# Design review: a minibinder against NEURL4

The target is human Neuralized-like protein 4 (NEURL4).

Target sequence: TLEFLENHGKNILLSNGNRTATRVASYNQGIVVINQPLVPQLLVQVRIDFLNRQWTSSLVLGVITCAPERLNFPASACALKRAAWLLRGRGVFHNGLKICEKFGPNLDTCPEGTILGLRLDSSGGLHLHVNGVDQGVAVPDVPQPCHALVDLYGQCEQVTIVNP

Starting binder sequence: SKYRVTIEVEGDPEALKRVALMIRWIAEKLGLKVEIEVKDGKLRITIEGLSEELAKELAEYLKLLAEEWGLKVEVKIEES

Computed backbone of the complex, before any changes:
Amino acid sequence: TLEFLENHGKNILLSNGNRTATRVASYNQGIVVINQPLVPQLLVQVRIDFLNRQWTSSLVLGVITCAPERLNFPASACALKRAAWLLRGRGVFHNGLKICEKFGPNLDTCPEGTILGLRLDSSGGLHLHVNGVDQGVAVPDVPQPCHALVDLYGQCEQVTIVNP
Amino acid sequence: SKYRVTIEVEGDPEALKRVALMIRWIAEKLGLKVEIEVKDGKLRITIEGLSEELAKELAEYLKLLAEEWGLKVEVKIEES
Repeated sequence: TLEFLENHGKNILLSNGNRTATRVASYNQGIVVINQPLVPQLLVQVRIDFLNRQWTSSLVLGVITCAPERLNFPASACALKRAAWLLRGRGVFHNGLKICEKFGPNLDTCPEGTILGLRLDSSGGLHLHVNGVDQGVAVPDVPQPCHALVDLYGQCEQVTIVNP
Repeated sequence: SKYRVTIEVEGDPEALKRVALMIRWIAEKLGLKVEIEVKDGKLRITIEGLSEELAKELAEYLKLLAEEWGLKVEVKIEES
């Protein structure tokens, strides 16, 4: 069963059998990681439950390619300098470098109720899904094993894993 | 002034191929011209026309990228 790992950002409270993550303080320290690695048959899906529009930026979504159980998380995902492939706003980031200016929809404008999905294709390409619709290949070849990551940053205060 | 980043990578041939394709893809997304050649069983990748700041960022990035794929890497920055 898909769950968020107990190792997470320090402002996160897990609930709902560790399938719901809430950022309970500040605007950062909200990194969570899905417990199982991505495989081509697996579409990891999270729903945006709560947003606070007081902030201008919203969640970061992506993958990490290192073992997540004992990783020390920085205050925000975009500060990860190793083993991270991230979607922020419309940009794609790898290890702190913006490698694509415009991919898919702007994550900063996704409303509550949006279901965001990540999967690998057979070539190791990372796909973003929005409300069930494949947005295409964000990154053409991600090293495996990798785990889905969500940073409940800024606007995003709660997400829930909605996989069956 | 303009700068050049050169990396030489060696290791598993399949990992070398995948890293080369990834670096080409990244360079295209950033609008950078990349040259990739094979010499003495090593992959040599050269990116030119860089600001000093971008060259430093890219050198660090490319080193870490190669290491993520388990490759031995050497990186050089030169004013060109």

All structures and mutation effects described here come from computational prediction, not from measurement.

## The helices at target Ile99 and Arg82

The first variant is Leu30Met/Glu68Asp. Binder Leu30, on helix 1, rests against target Ile99, while Glu68, on helix 2, hydrogen-bonds to target His94, Asn95 and the Ala83 backbone. With both mutations installed, the design is predicted to be a slightly better binder and becomes the running best. Met30 reaches target Leu97 as well as Ile99, binder Lys29 also meets Ile99, and Asp68 trades the hydrogen bonds for a salt bridge to target Arg82. Either wider hydrophobic coverage or the charge pair could explain the gain.

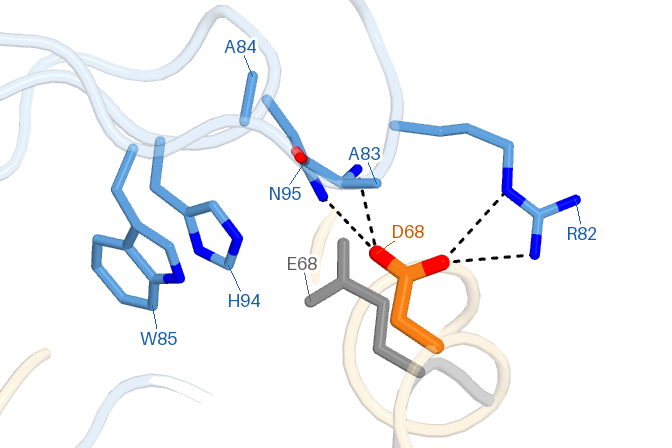
Glu68Asp near target Arg82, Ala83, His94 and Asn95, with the old side chain gray, the new one orange and target residues blue. Dashes in these pictures mark polar contacts in a single prediction; the text goes by what most predictions agree on, which may be fewer bonds.

Trp25Phe/Met30Leu changes the binder tryptophan lying across target Ile99, Val139 and Pro140, and the methionine on target Leu97 and Ile99. Predicted binding is weaker than for the running best. Phe25 keeps only Pro140 and Leu30 only Ile99, while binder Met22, Lys29 and Glu57 also lose contacts. The shorter side chains probably cover this hydrophobic surface less well, though their effects cannot be separated.

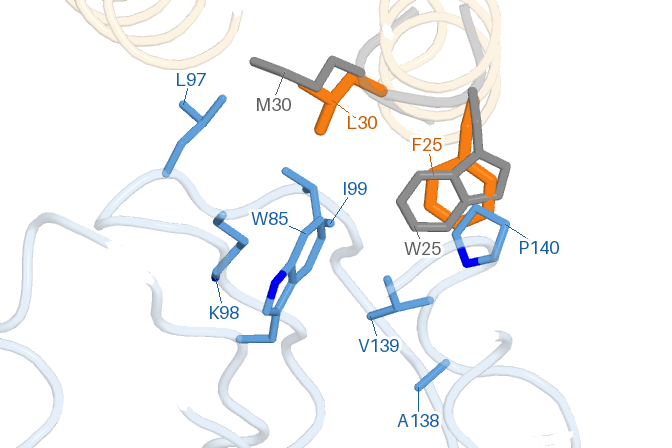
Trp25Phe/Met30Leu beside target Leu97, Ile99, Val139 and Pro140.

Met30Leu/Leu64Met pairs the same mutation over target Leu97 and Ile99 with one at binder Leu64, which leans on target Arg82 from helix 2. Computed affinity is similar, so the running best stays. Met64 adds target Lys81 and binder Leu65 meets target Trp85, but Leu30 gives up Leu97 and binder Lys29 leaves Ile99. These gains and losses may cancel.

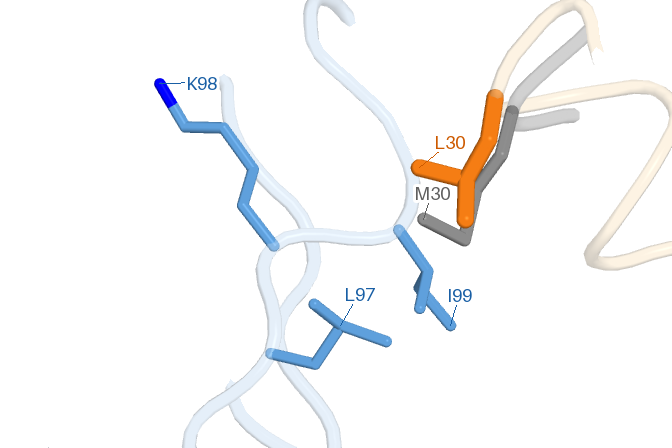
Met30Leu beside target Leu97, Lys98 and Ile99.

Met30Leu/Leu64Trp again replaces the methionine on target Leu97 and Ile99 and the leucine on target Arg82. The pair is predicted to destabilize the complex greatly and is dropped. The binder can no longer be placed reliably. Only position 64 differs from the previous variant, which suggests that this site accepts a flexible chain more readily than a bulky, rigid indole.

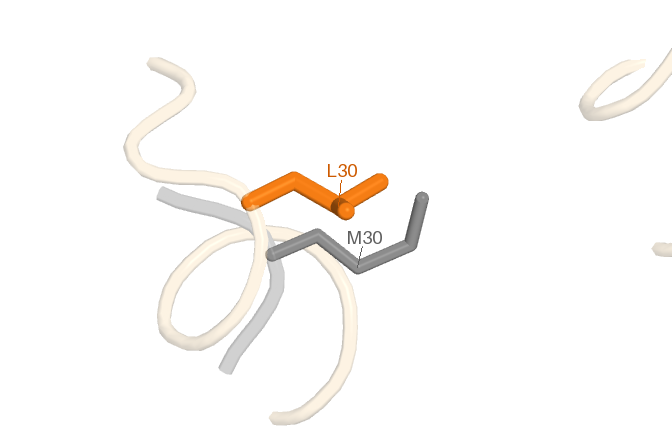
Met30Leu, with the old binder laid onto the new pose and no target residue close enough to draw.

## Helix 2 along target His94 and Asn95

Tyr61His/Trp69Asn replaces two aromatics on helix 2. Binder Tyr61 hydrogen-bonds to target His94 and lies against His94, Asn95 and Leu97, while Trp69 covers target Pro143. The result is expected to be an inferior binder and is not kept. Its position on the target is too uncertain to assign contacts. Smaller, more polar side chains plausibly bury less surface, but either mutation could be responsible.

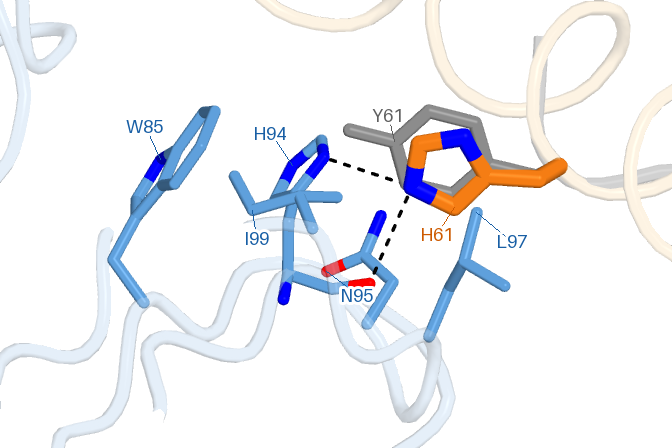
Tyr61His among target Trp85, His94, Asn95 and Leu97.

Met30Leu/Leu65Phe changes the methionine on target Leu97 and Ile99 together with binder Leu65, which only grazes target His94. With these in place, modelled binding is stronger, and the variant becomes the running best. Phe65 sits against His94, Leu30 makes only faint contact, and binder Trp25 gains target Trp85 while losing Val139. A ring filling the space beside His94 is a plausible cause, although Leu65Phe is not tested alone.

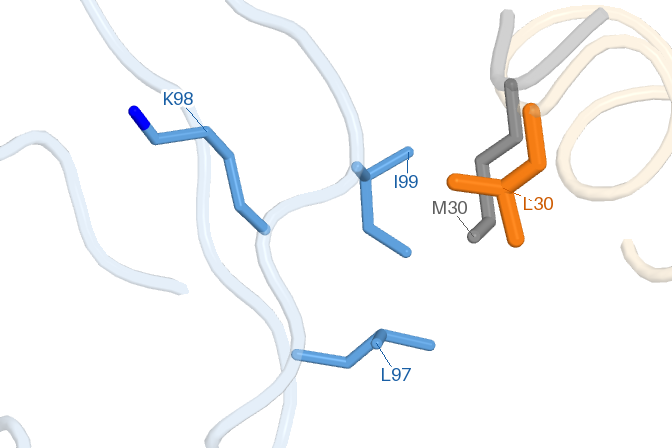
Met30Leu next to the target strand bearing Leu97, Lys98 and Ile99.

Phe65Leu/Asp68Asn alters that ring on target His94 and binder Asp68, which pairs with target Arg82 and meets Ala83 through packing and a backbone hydrogen bond. Predicted affinity is far lower than for the running best, which stands. No dependable binding pose emerges. Losing the ring, the charge needed for a salt bridge, or both may loosen helix 2.

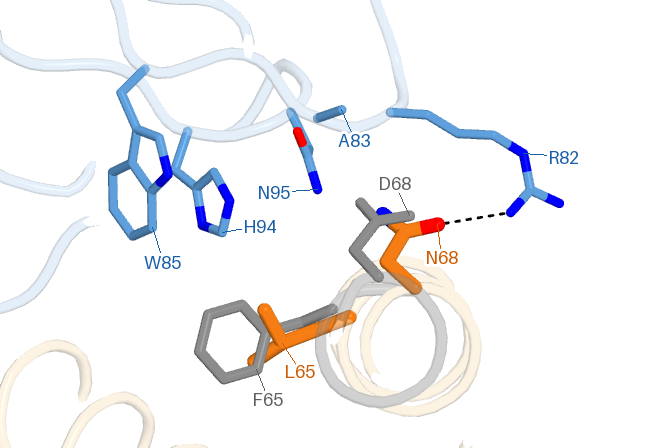
Phe65Leu/Asp68Asn near target Arg82, Ala83, Trp85 and His94.

## Helix 1 and the target's Pro140 loop

Arg18Tyr/Leu30Met/Asp68Glu spans both helices. On helix 1, Arg18 forms a salt bridge with target Asp141, and Leu30 skims target Leu97, Lys98 and Ile99. On helix 2, Asp68 holds target Arg82 and Ala83. The combination is predicted to stabilize the complex, and all three mutations carry forward.

Tyr18 hydrogen-bonds to the Asp141 backbone and lies against target Asp141 and Pro143. Met30 again covers Leu97 and Ile99, and Glu68 keeps Ala83 while exchanging its salt bridge for a hydrogen bond to target Asn95. Binder Met22, Trp25 and Lys29 lose contacts, so the new interactions presumably outweigh those losses, with no single mutation taking the credit.

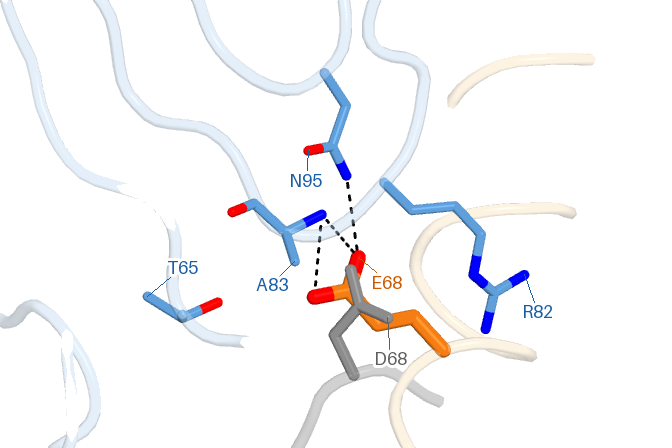
Asp68Glu among target Thr65, Arg82, Ala83 and Asn95.

Met22Leu/Lys63Glu changes binder Met22, which nestles against target Trp85 and Pro140, and Lys63, a helix 2 residue with no persistent target contact. This is predicted to make a far poorer binder and is set aside. Leu22 retains Trp85 but misses Pro140, and binder Met30 slips off target Leu97. Leucine's shorter reach may contribute. Glu63 also makes no lasting contact, leaving its role unclear.

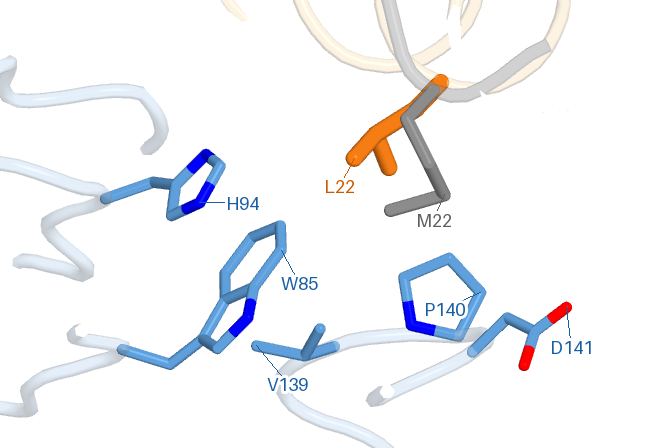
Met22Leu near target Trp85, Val139, Pro140 and Asp141.

Gly31Arg falls in the binder loop after helix 1, where the glycine has no regular partner on the target. Computed binding is about the same as for the running best, so glycine stays. The arginine finds no partner either, which probably explains the lack of effect.

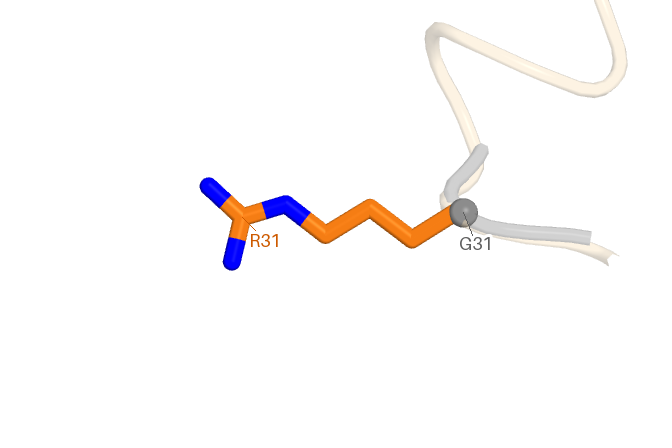
Gly31Arg, with no target residue near enough to be drawn.

Met30Trp puts an indole in place of the methionine on target Leu97 and Ile99. Expected affinity is much lower, and Met30 is retained. Trp30 still touches both residues and adds a hydrogen bond to the target's Lys98 backbone, but binder Met22 loses target Pro140. The large ring may shift helix 1, gaining a local contact at the expense of fit further along.

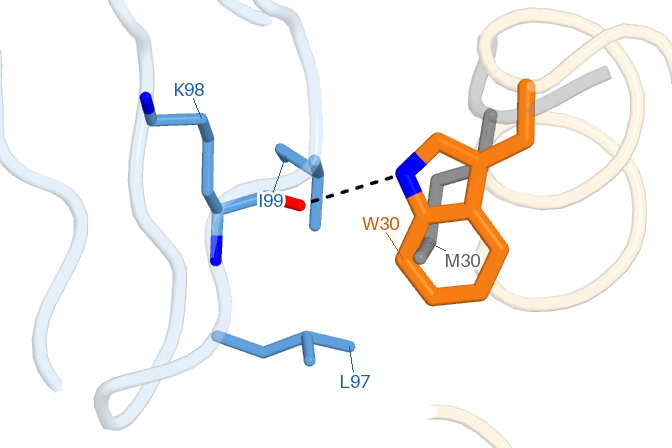
Met30Trp beside target Leu97, Lys98 and Ile99.

Met22Leu, now alone, replaces the side chain bridging target Trp85 and Pro140. It is predicted to destabilize the complex and is not adopted. Leu22 again reaches only Trp85, suggesting that methionine's longer, unbranched chain is what spans the gap. The loss is smaller than with Met22Leu/Lys63Glu, so Lys63Glu appears to add a cost in that pair, which no direct target contact explains.

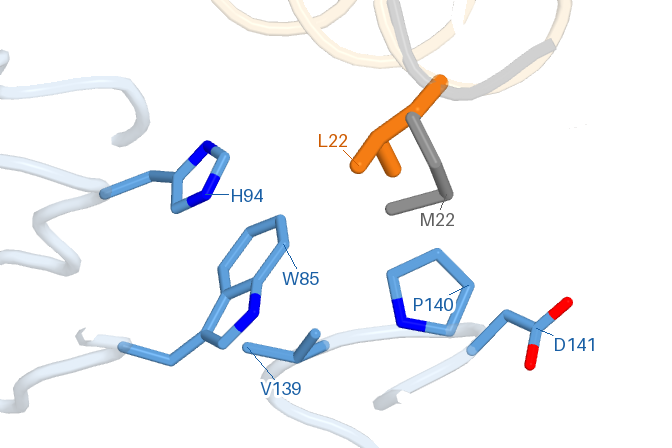
Met22Leu with target Trp85, His94 and the Val139 to Asp141 segment.

## The rim and center of the interface

Leu21Arg changes a helix 1 leucine that has no consistent contact with the target. With arginine installed, the design is predicted to be a superior binder and becomes the running best. Arg21 forms a salt bridge with target Asp141, and binder Lys29 returns to target Ile99. The likely benefit is that Asp141 regains the charged partner it lost with Arg18Tyr, while Tyr18 keeps its own contacts.

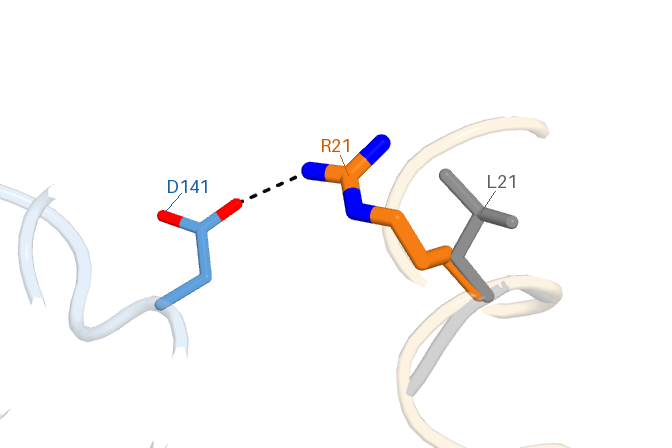
Leu21Arg beside target Asp141.

Tyr61Leu replaces the helix 2 tyrosine that hydrogen-bonds to target His94 and rests on His94, Asn95 and Leu97. Modelled binding is far weaker than for the running best, so Tyr61 stays. The prediction does not settle on a trustworthy arrangement of the complex. Leucine offers neither a flat ring nor a hydroxyl, so hydrophobicity alone seems insufficient here.

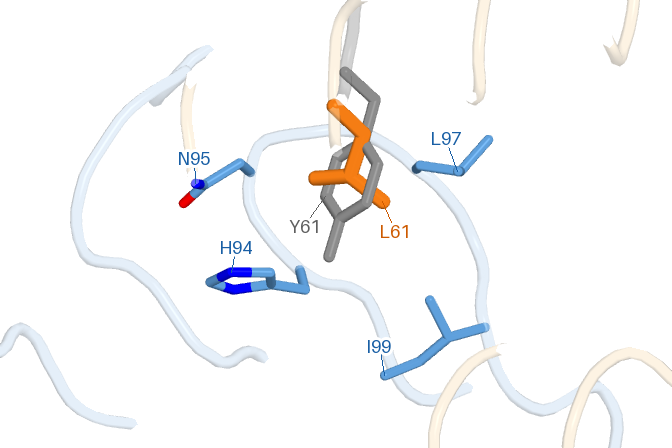
Tyr61Leu among target His94, Asn95, Leu97 and Ile99.

## The whole interface

The best design overall carries Arg18Tyr/Leu21Arg/Leu30Met/Leu65Phe, with position 68 back at its original glutamate. It is predicted to bind far better than the starting design, and its interface is modelled with confidence.

Final binder sequence: SKYRVTIEVEGDPEALKYVARMIRWIAEKMGLKVEIEVKDGKLRITIEGLSEELAKELAEYLKLFAEEWGLKVEVKIEES

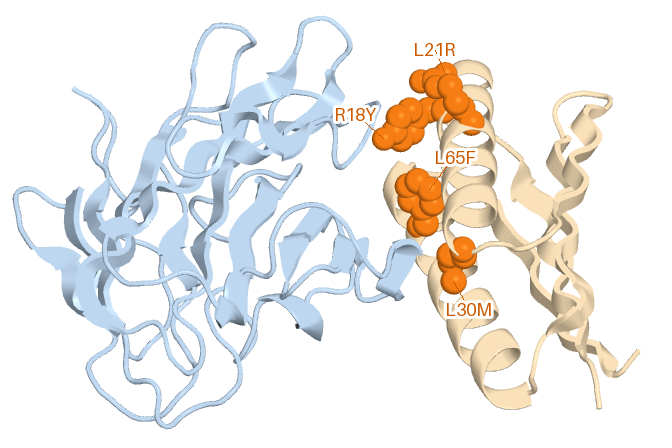
The final complex, with the target pale blue, the binder pale orange and the side chains that differ from the start as orange spheres.

On helix 1, the predictions favor hydrophobic side chains with enough reach to span neighboring target residues. Binder Met22 joins target Trp85 and Pro140, Trp25 covers target Ile99, Val139 and Pro140, and Met30 lies on target Leu97 and Ile99, although leucine at 30 works in some combinations. Target Asp141 is best served by a positive charge at binder position 21, alongside a tyrosine at 18 that bonds to its backbone.

On helix 2, they favor aromatics around target His94: tyrosine at binder position 61 and probably phenylalanine at 65. An acidic residue at 68, near target Arg82 and Ala83, and tryptophan at 69, on target Pro143, also look worth keeping. The evidence for binder positions 18, 25, 65, 68 and 69 comes only from combined mutations.

The predictions argue against tryptophan at binder positions 30 or 64, leucine at 22 or 61, and probably glutamate at 63. Side chains that match the length and shape of each patch fare better than those that simply add bulk.